The starting design is an 81-residue helical minibinder, modelled against a pectinesterase inhibitor from Malvaceae.

Target sequence: MAIKFYTSFSLVFLAAAGTFLLSGQGAEARIFGNGLCRDSDYPMLCGKILKGAEFFTDPKLATGIYIKALIDETNKAKLRAAAFGQDAKVKACVSRYDDAIDNLLKSLNNLKQNDAGSLMSSLSAVVSSYGSCADEFADAGQRNPFAATTKYNSRMASNCLALASQIKS

Starting design: MSKYVEEAEELMKRFQRIVREALKNNDSDAADELMKFIEKIVEIIIKAINDGASPEDIRRLFRLLQAFLQLFPYYLDSLSQ

Backbone model:
């Protein structure tokens, strides 16, 4: 039992280490032409998130993986925003990130239900929520302290819509 | 394309089918069967390396392994909903 467990565990760790080293190569331009990330607005970011799934899975599974990654990134963005304090615009952005998370959770359910219309609608609401956070600071004539985070999340959400649009029936 | 890549791609097709069916049925008992696929792809990669498979085939095999390692957590997380 212990030998069998160690052999199996060692093989998984060795393969994971190898995939980590090779996944840094996933940004190569030659990959853009034959995967689910091909028609996304940000193919290199899409491949960085999917880490091989874009080549070997179907659009529904790939979209599910991507939504889960986007939930994680949005939670990180919310925590970063909350650390800035209690300013009204900061609180508004934290609320927009909560709205985005709610719609991402809704989109996972829409995906399970094969409800493409609701899926696209809930994902579009996610994009809107990121935009609303940026607008809070722009309307005040202030620098957006979350600009890089907002840009990253918006690009991820754009890619997620592109993946979801490939789901058939 | 080498026999190793073909075998690994066939494993991925079967793996995806099991994942889709398990998620449809909320079947948490599929985890052991799915883990066996990951073990098989690792064994294929080791054999391919030892047999001197081309760098391109090795890269494709590692990309396949990454896809397995993305789908398995996705399956587990989707059941907890």
């Amino acid at each position: 039992m212990a030998i069998k467990f160690y052999t199996s565990f060692s093989l998984v760790f060795l393969a994971a280490a190898g995939t980590f080293l090779l996944s840094g190569q996933g940004a190569e331009a030659r990959i853009f032409g034959n995967g689910l990330c091909r028609d996304s607005d940000y193919p290199m970011l899409c491949g960085k998130i999917l880490k091989g799934a874009e080549f070997f899975t179907d659009p529904k599974l790939a979209t599910g993986i991507y939504i889960k990654a986007l939930i994680d990134e949005t939670n990180k963005a919310k925590l970063r925003a909350a650390a800035f304090g209690q300013d009204a615009k900061v609180k508004a952005c934290v609320s927009r990130y909560d709205d985005a998370i709610d719609n991402l959770l809704k989109s996972l359910n829409n995906l399970k239900q094969n409800d493409a219309g609701s899926l696209m609608s809930s994902l579009s609401a996610v994009v809107s929520s990121y935009g609303s956070c940026a607008d809070e600071f722009a309307d005040a004539g202030q620098r957006n302290p979350f600009a890089a985070t907002t840009k990253y999340n918006s690009r991820m959400a754009s890619n997620c819509l592109a993946l979801a649009s490939q789901i058939k029936s | 394309m080498s026999k190793y890549v073909e075998e690994a791609e066939e494993l991925m097709k079967r793996f995806q089918r099991i994942v889709r069916e398990a998620l449809k049925n909320n079947d948490s008992d599929a985890a052991d069967e799915l883990m066996k696929f990951i073990e098989k792809i690792v064994e294929i990669i080791i054999k391919a390396i030892n047999d001197g498979a081309s760098p391109e085939d090795i890269r494709r095999l590692f990309r396949l392994l990454q896809a397995f390692l993305q789908l398995f957590p996705y399956y587990l997380d989707s059941l907890s909903q």

The binder leans on the target mainly through helices 1 and 3. Its M12, R60, R63, L64 and A67 gather around target F56, while L71 and Y74 lie against target L61 and I65. Binder Q16 and Q70 form hydrogen bonds to the target's backbone, and R20 forms a salt bridge with target D58. Binder V42, F62 and R59 reach target L11, G18 and L22, respectively.

All structures and outcomes here are computed predictions, and none has been checked by experiment. Each new design is made from, and compared with, the best so far, called the working design. Mutations always refer to the binder.

## Design 1: R59G and Q70E

R59 rests against target L22. Q70 hydrogen-bonds to the backbone of target I49 and touches L50, K51 and I65. With both replaced, computed binding goes down, and the starting design stays. The variant has no reliable placement on the target. Glycine may loosen helix 3, or glutamate may bring charge into a partly sheltered site, but the two effects cannot be separated.

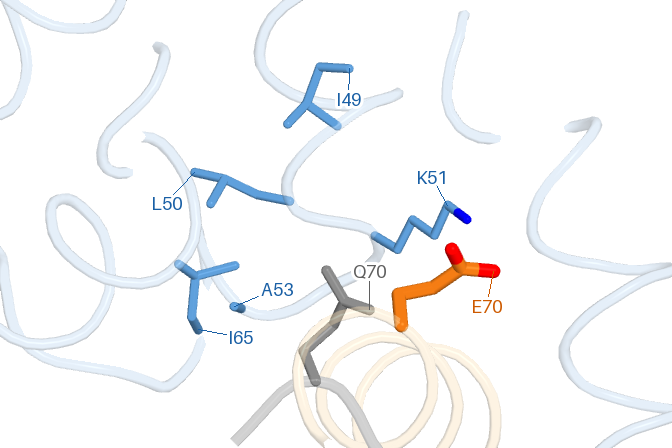
Q70E is laid onto the earlier pose near target I49, L50, K51 and I65, with the old side chain gray, the new one orange and target residues blue. These views use one predicted model apiece and draw its polar contacts as dashes; the text counts only contacts that most of the models share.

## Design 2: E39D, I46N, R60E and L65I

R60 touches target F56 and L65 grazes A15, while E39 and I46 have no lasting target contact. Computed binding drops, and the mutations are discarded. The binder's position becomes uncertain. Placing polar asparagine at 46 could disturb the helical bundle, though any of the four changes may contribute.

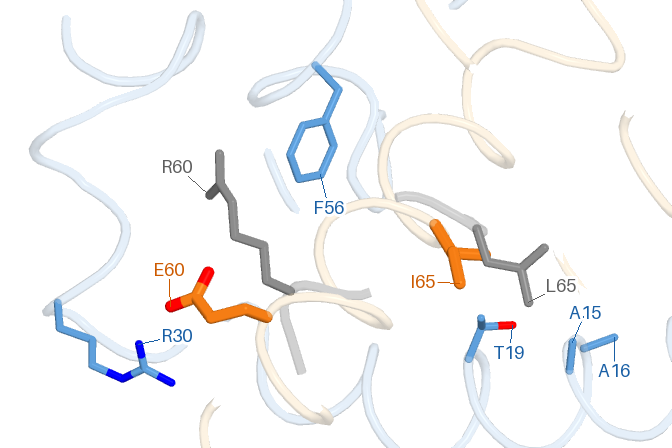
L65I and R60E are overlaid on the earlier pose with target A15, A16, T19, R30 and F56.

## Design 3: F68H

Binder F68, in helix 3, makes no steady contact with the target. Histidine here raises computed binding sharply, and this becomes the working design.

H68 does not engage the target either, but contacts change elsewhere. Binder E9 now meets target F55. Q16 moves a backbone hydrogen bond from target F56 to F55, lies against F56 and leaves T57, and R60 loses F56. The smaller, more polar ring may alter how the helices settle, although the contacts do not explain so large a gain.

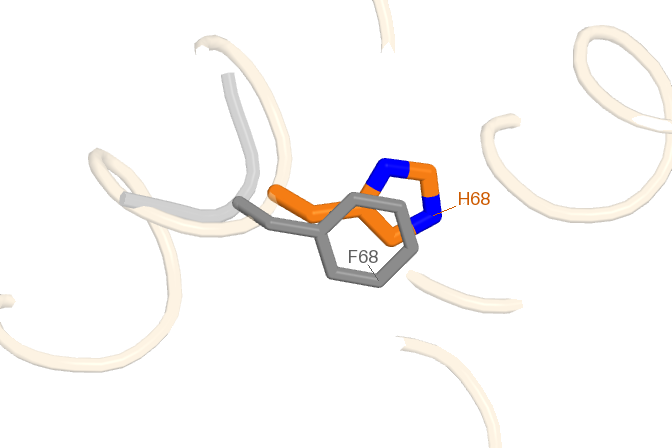
F68H is shown with no target residue close enough to draw.

## Design 4: Y74R

Y74 lies across target G64, I65 and K68. Computed binding falls steeply with arginine, so tyrosine stays. No dependable pose emerges. A flat ring probably suits the space over a glycine, which has no side chain, whereas arginine is flexible and brings positive charge near target K68.

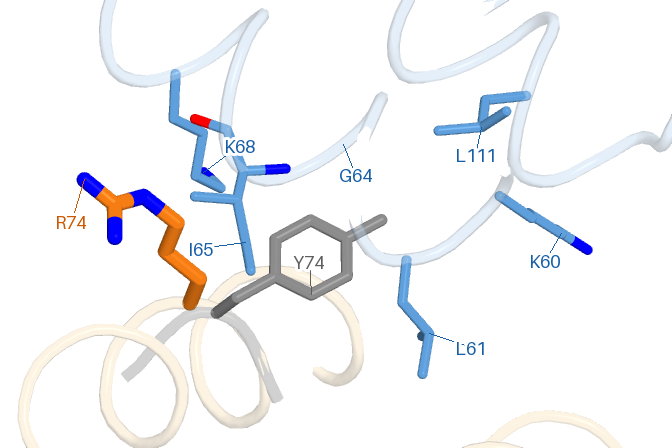
Y74R is laid onto the earlier pose near target L61, G64, I65 and K68.

## Design 5: R20E and I38R

R20 pairs with target D58 and also touches the like-charged K60, while I38 contacts target L11. The result is a large drop in computed binding, and neither mutation is kept. The complex is no longer predicted with confidence. Glutamate could repel D58, and arginine could spoil the nonpolar contact with L11.

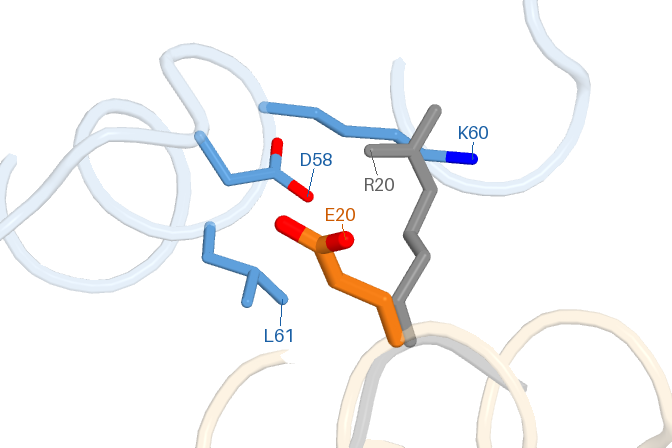
R20E is overlaid on the earlier pose beside target D58, K60 and L61.

## Design 6: E9D and L64I

E9 and L64 both touch target F55, from helices 1 and 3 respectively. Although the substitutions are conservative, computed binding goes down sharply, and the working design is unchanged. The variant finds no convincing position. Aspartate has less reach than glutamate, and isoleucine branches close to the backbone. Both also favor helices less than the residues they replace, so either could unsettle the surface facing F55.

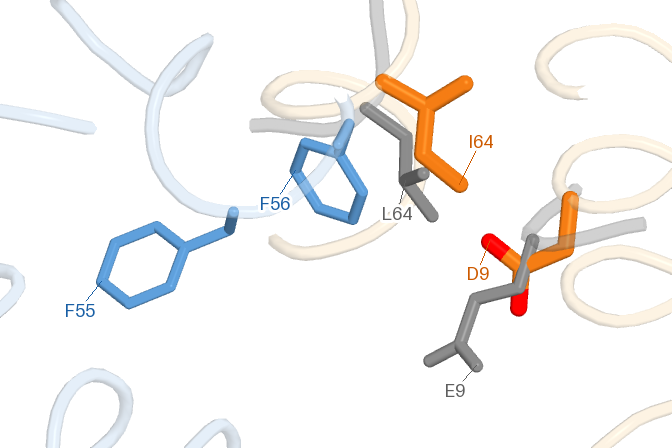
L64I and E9D are shown with target F55 and F56.

## Design 7: R20D

This time R20, the partner of target D58 and neighbor of K60, changes alone. Computed binding plunges, and arginine is retained. The pose is again uncertain. Together with design 5, this suggests that pairing with D58 matters more than any attraction an acidic residue might gain from K60.

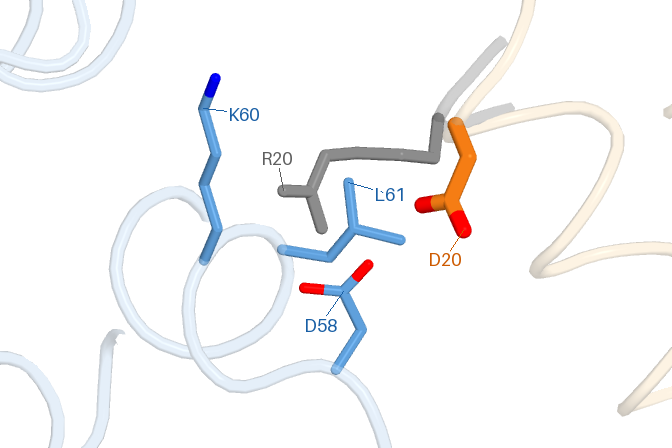
R20D is laid onto the earlier pose next to target D58, K60 and L61.

## Design 8: M1E and E9K

M1 sits at the chain's start without a steady target contact, and E9 touches target F55. Computed binding goes up, and both mutations join the working design.

E1 stays clear of the target, while K9 keeps the F55 contact. Binder A67 gains target G52, and Q16 loses its hydrogen bond to the F55 backbone. Lysine's long chain may cover the ring in a way that aspartate cannot, and glutamate may stabilize the start of helix 1. Neither can be credited alone.

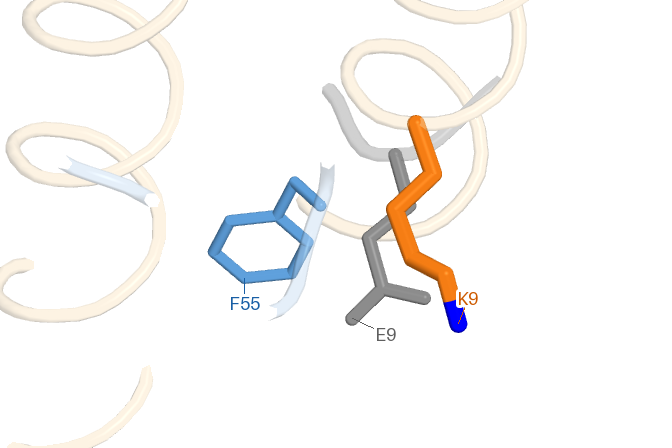
E9K is shown beside target F55.

## Design 9: M35A and E39Q

In helix 2, M35 brushes target S8 and L11, and E39 rests on T7. Computed binding holds about level, so the mutations are not adopted. A35 loses contact and Q39 only skims T7, suggesting that these peripheral contacts contribute little.

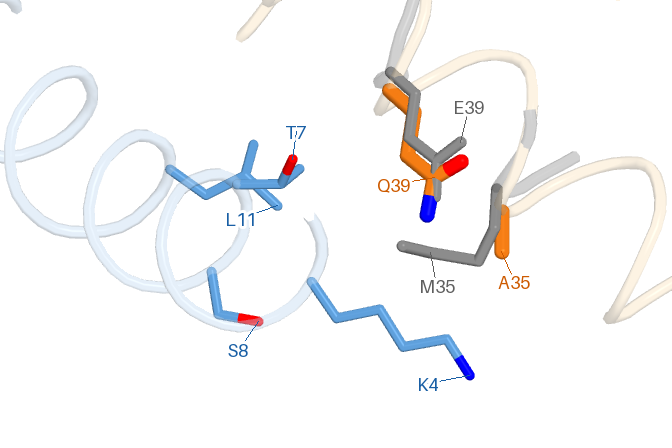
E39Q and M35A are shown with target K4, T7, S8 and L11.

## Design 10: E39Y, E56A, L64W and Q70I

E39 touches target T7, binder E56 has no steady partner, and L64 meets target F55. Q70 now hydrogen-bonds to the backbone of target I49 and K51. Together the mutations send computed binding far down, and all are dropped. The binder cannot be placed reliably. Bulky tryptophan may crowd F55, but the other changes prevent a firm assignment.

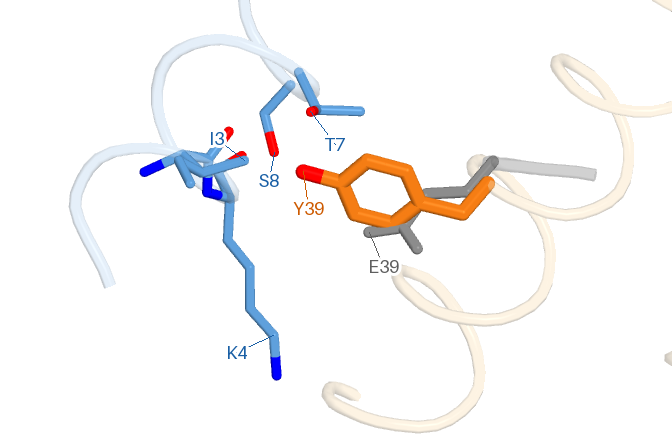
E39Y is overlaid on the earlier pose near target I3, K4, T7 and S8.

## Design 11: Q70L

Q70, which bonds to the backbone of target I49 and K51 and touches L50, K51 and I65, is now replaced alone. Computed binding is essentially unchanged, and glutamine stays. Leucine gives up the hydrogen bonds but still lies against L50 and I65. Nonpolar contact may compensate, so the loss of those bonds alone is unlikely to explain designs 1 and 10.

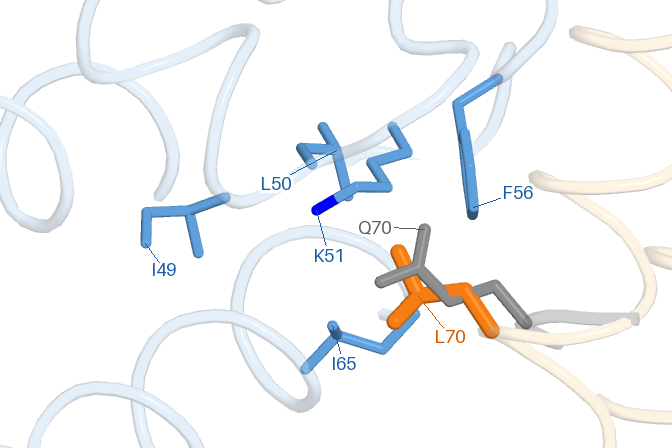
Q70L is shown among target I49, L50, K51, F56 and I65.

## Design 12: F62G

F62 rests against target L14 and G18. Removing its side chain leaves computed binding about the same, and the working design stands. G62 only grazes target T19 and S23, while binder R59, R63 and L65 pick up target S23, G52 and A16, respectively. Either the ring contributes little or these adjustments offset its loss.

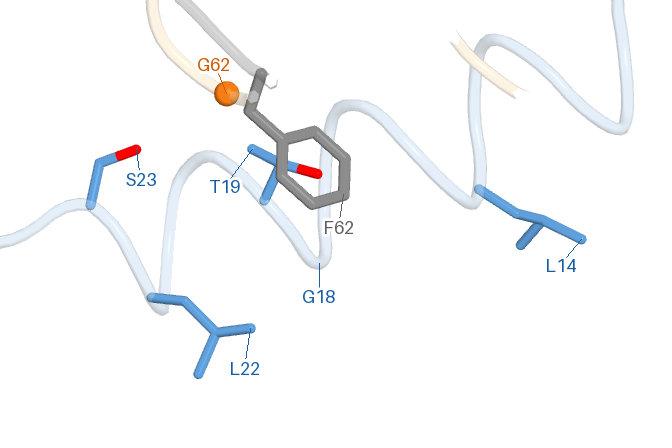
F62G is shown with target L14, G18, T19, L22 and S23.

## Design 13: L69K and Q70H

L69 touches target L11, and Q70 holds the backbone of target I49 and K51 beside L50 and I65. Computed binding goes down by a wide margin, so the pair is set aside. No trustworthy pose remains. Histidine's rigid ring may fit poorly where glutamine and leucine both fit, or lysine's charge may be unwelcome at 69.

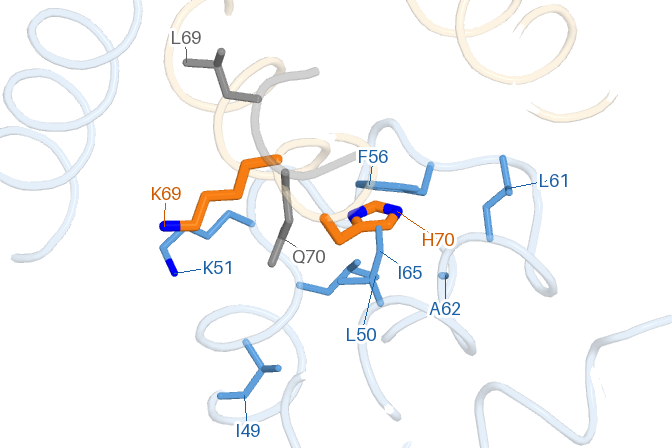
Q70H and L69K are laid onto the earlier pose near target I49, L50, K51, F56, L61 and I65.

## Design 14: R63D, L64A, L69Q and P73A

R63 forms a salt bridge with target E54 and touches L22 and F55. L64 also meets F55, L69 meets target L11, and P73 has no steady target contact. Computed binding rises, and the working design takes all four mutations.

The pose shifts. D63 and A64 both contact F55, binder V5 joins them, and Q69 is free of the target. D63 now sits near the like-charged E54, and binder R60 near the like-charged target R30, so the gain comes despite apparent repulsions. Smaller side chains may let F55 settle between the helices, and replacing proline may steady helix 3, but no mutation's share is isolated.

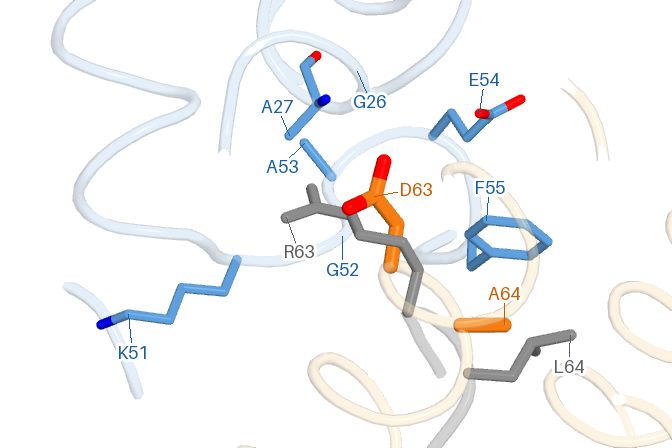
R63D and L64A are shown near target K51, G52, E54 and F55.

## Design 15: F62W

In the shifted pose, F62 has no lasting target contact. Tryptophan makes little difference to computed binding and is not carried forward. It reaches target A15, but since glycine was also tolerated, this position appears to have little influence.

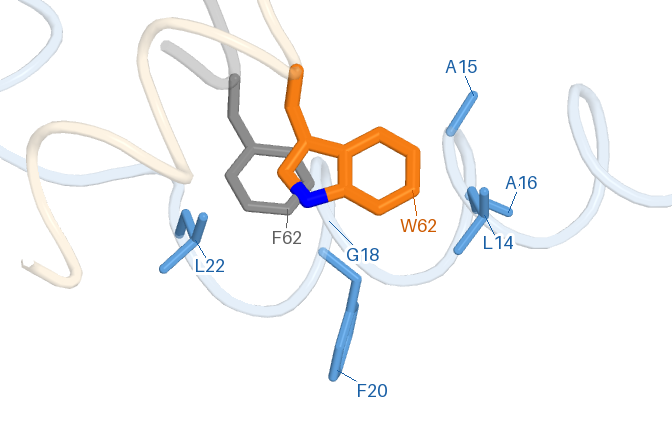
F62W is shown with target L14, A15, G18, F20 and L22.

## Design 16: I58T and L71D

Binder I58 has no steady target contact, whereas L71 nestles against target F56, L61 and I65. Computed binding falls heavily, and both mutations are rejected. The variant lacks a reliable pose. Burying aspartate in this hydrophobic patch is the likeliest cause, although threonine could also weaken the binder's fold.

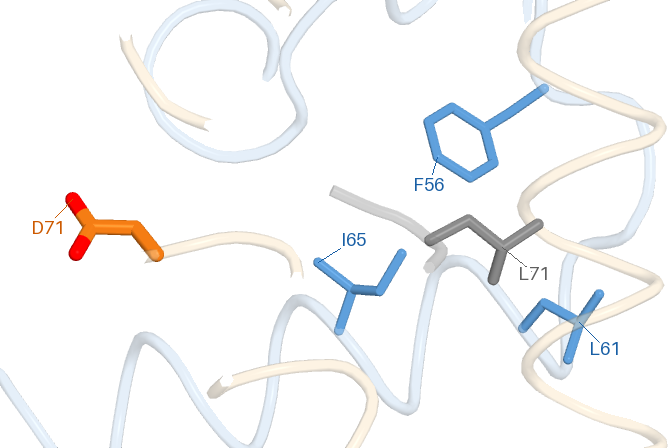
L71D is overlaid on the earlier pose against target F56, L61 and I65.

## What the predictions favor

Design 14 is the best overall, with a confidently modelled interface and computed binding far above that of the start. It carries M1E, E9K, R63D, L64A, F68H, L69Q and P73A.

Final design: ESKYVEEAKELMKRFQRIVREALKNNDSDAADELMKFIEKIVEIIIKAINDGASPEDIRRLFDALQAHQQLFAYYLDSLSQ

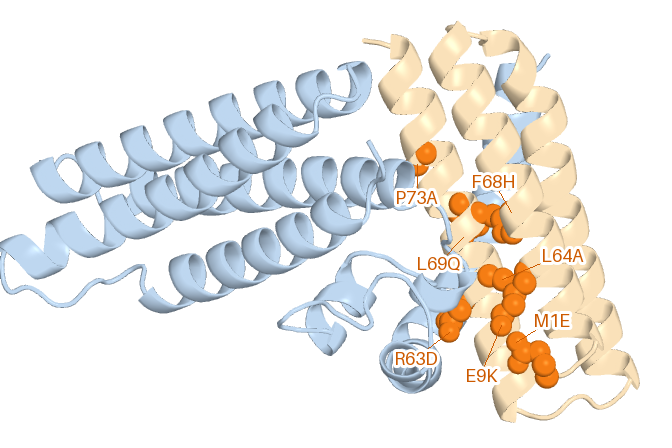
The final complex is shown with the target pale blue, the binder pale orange and the side chains that differ from the start as orange spheres.

The predictions favor a binder that covers target F55, F56, L61 and I65 with nonpolar surface. Binder V5, M12, the long chain of K9, and the small D63 and A64 surround F55. M12, A67 and L71 meet F56, and L71 extends to L61 and I65. An aromatic residue at 74 suits the surface over target G64.

Around this patch, the modelled interface calls for arginine at 20 to pair with target D58. Q16 hydrogen-bonds to target T57 and D58, and binder R60 and D77 pair with target E54 and K68, though these roles were not tested individually. Position 70 accepts glutamine or leucine, position 62 tolerates very different sizes, and position 68 favors histidine over phenylalanine without touching the target.

The clearest changes to avoid are an acid at 20 and arginine at 74. With less certainty, because they came alongside other mutations, the predictions also disfavor charge at 71, isoleucine or tryptophan at 64, and aspartate at 9.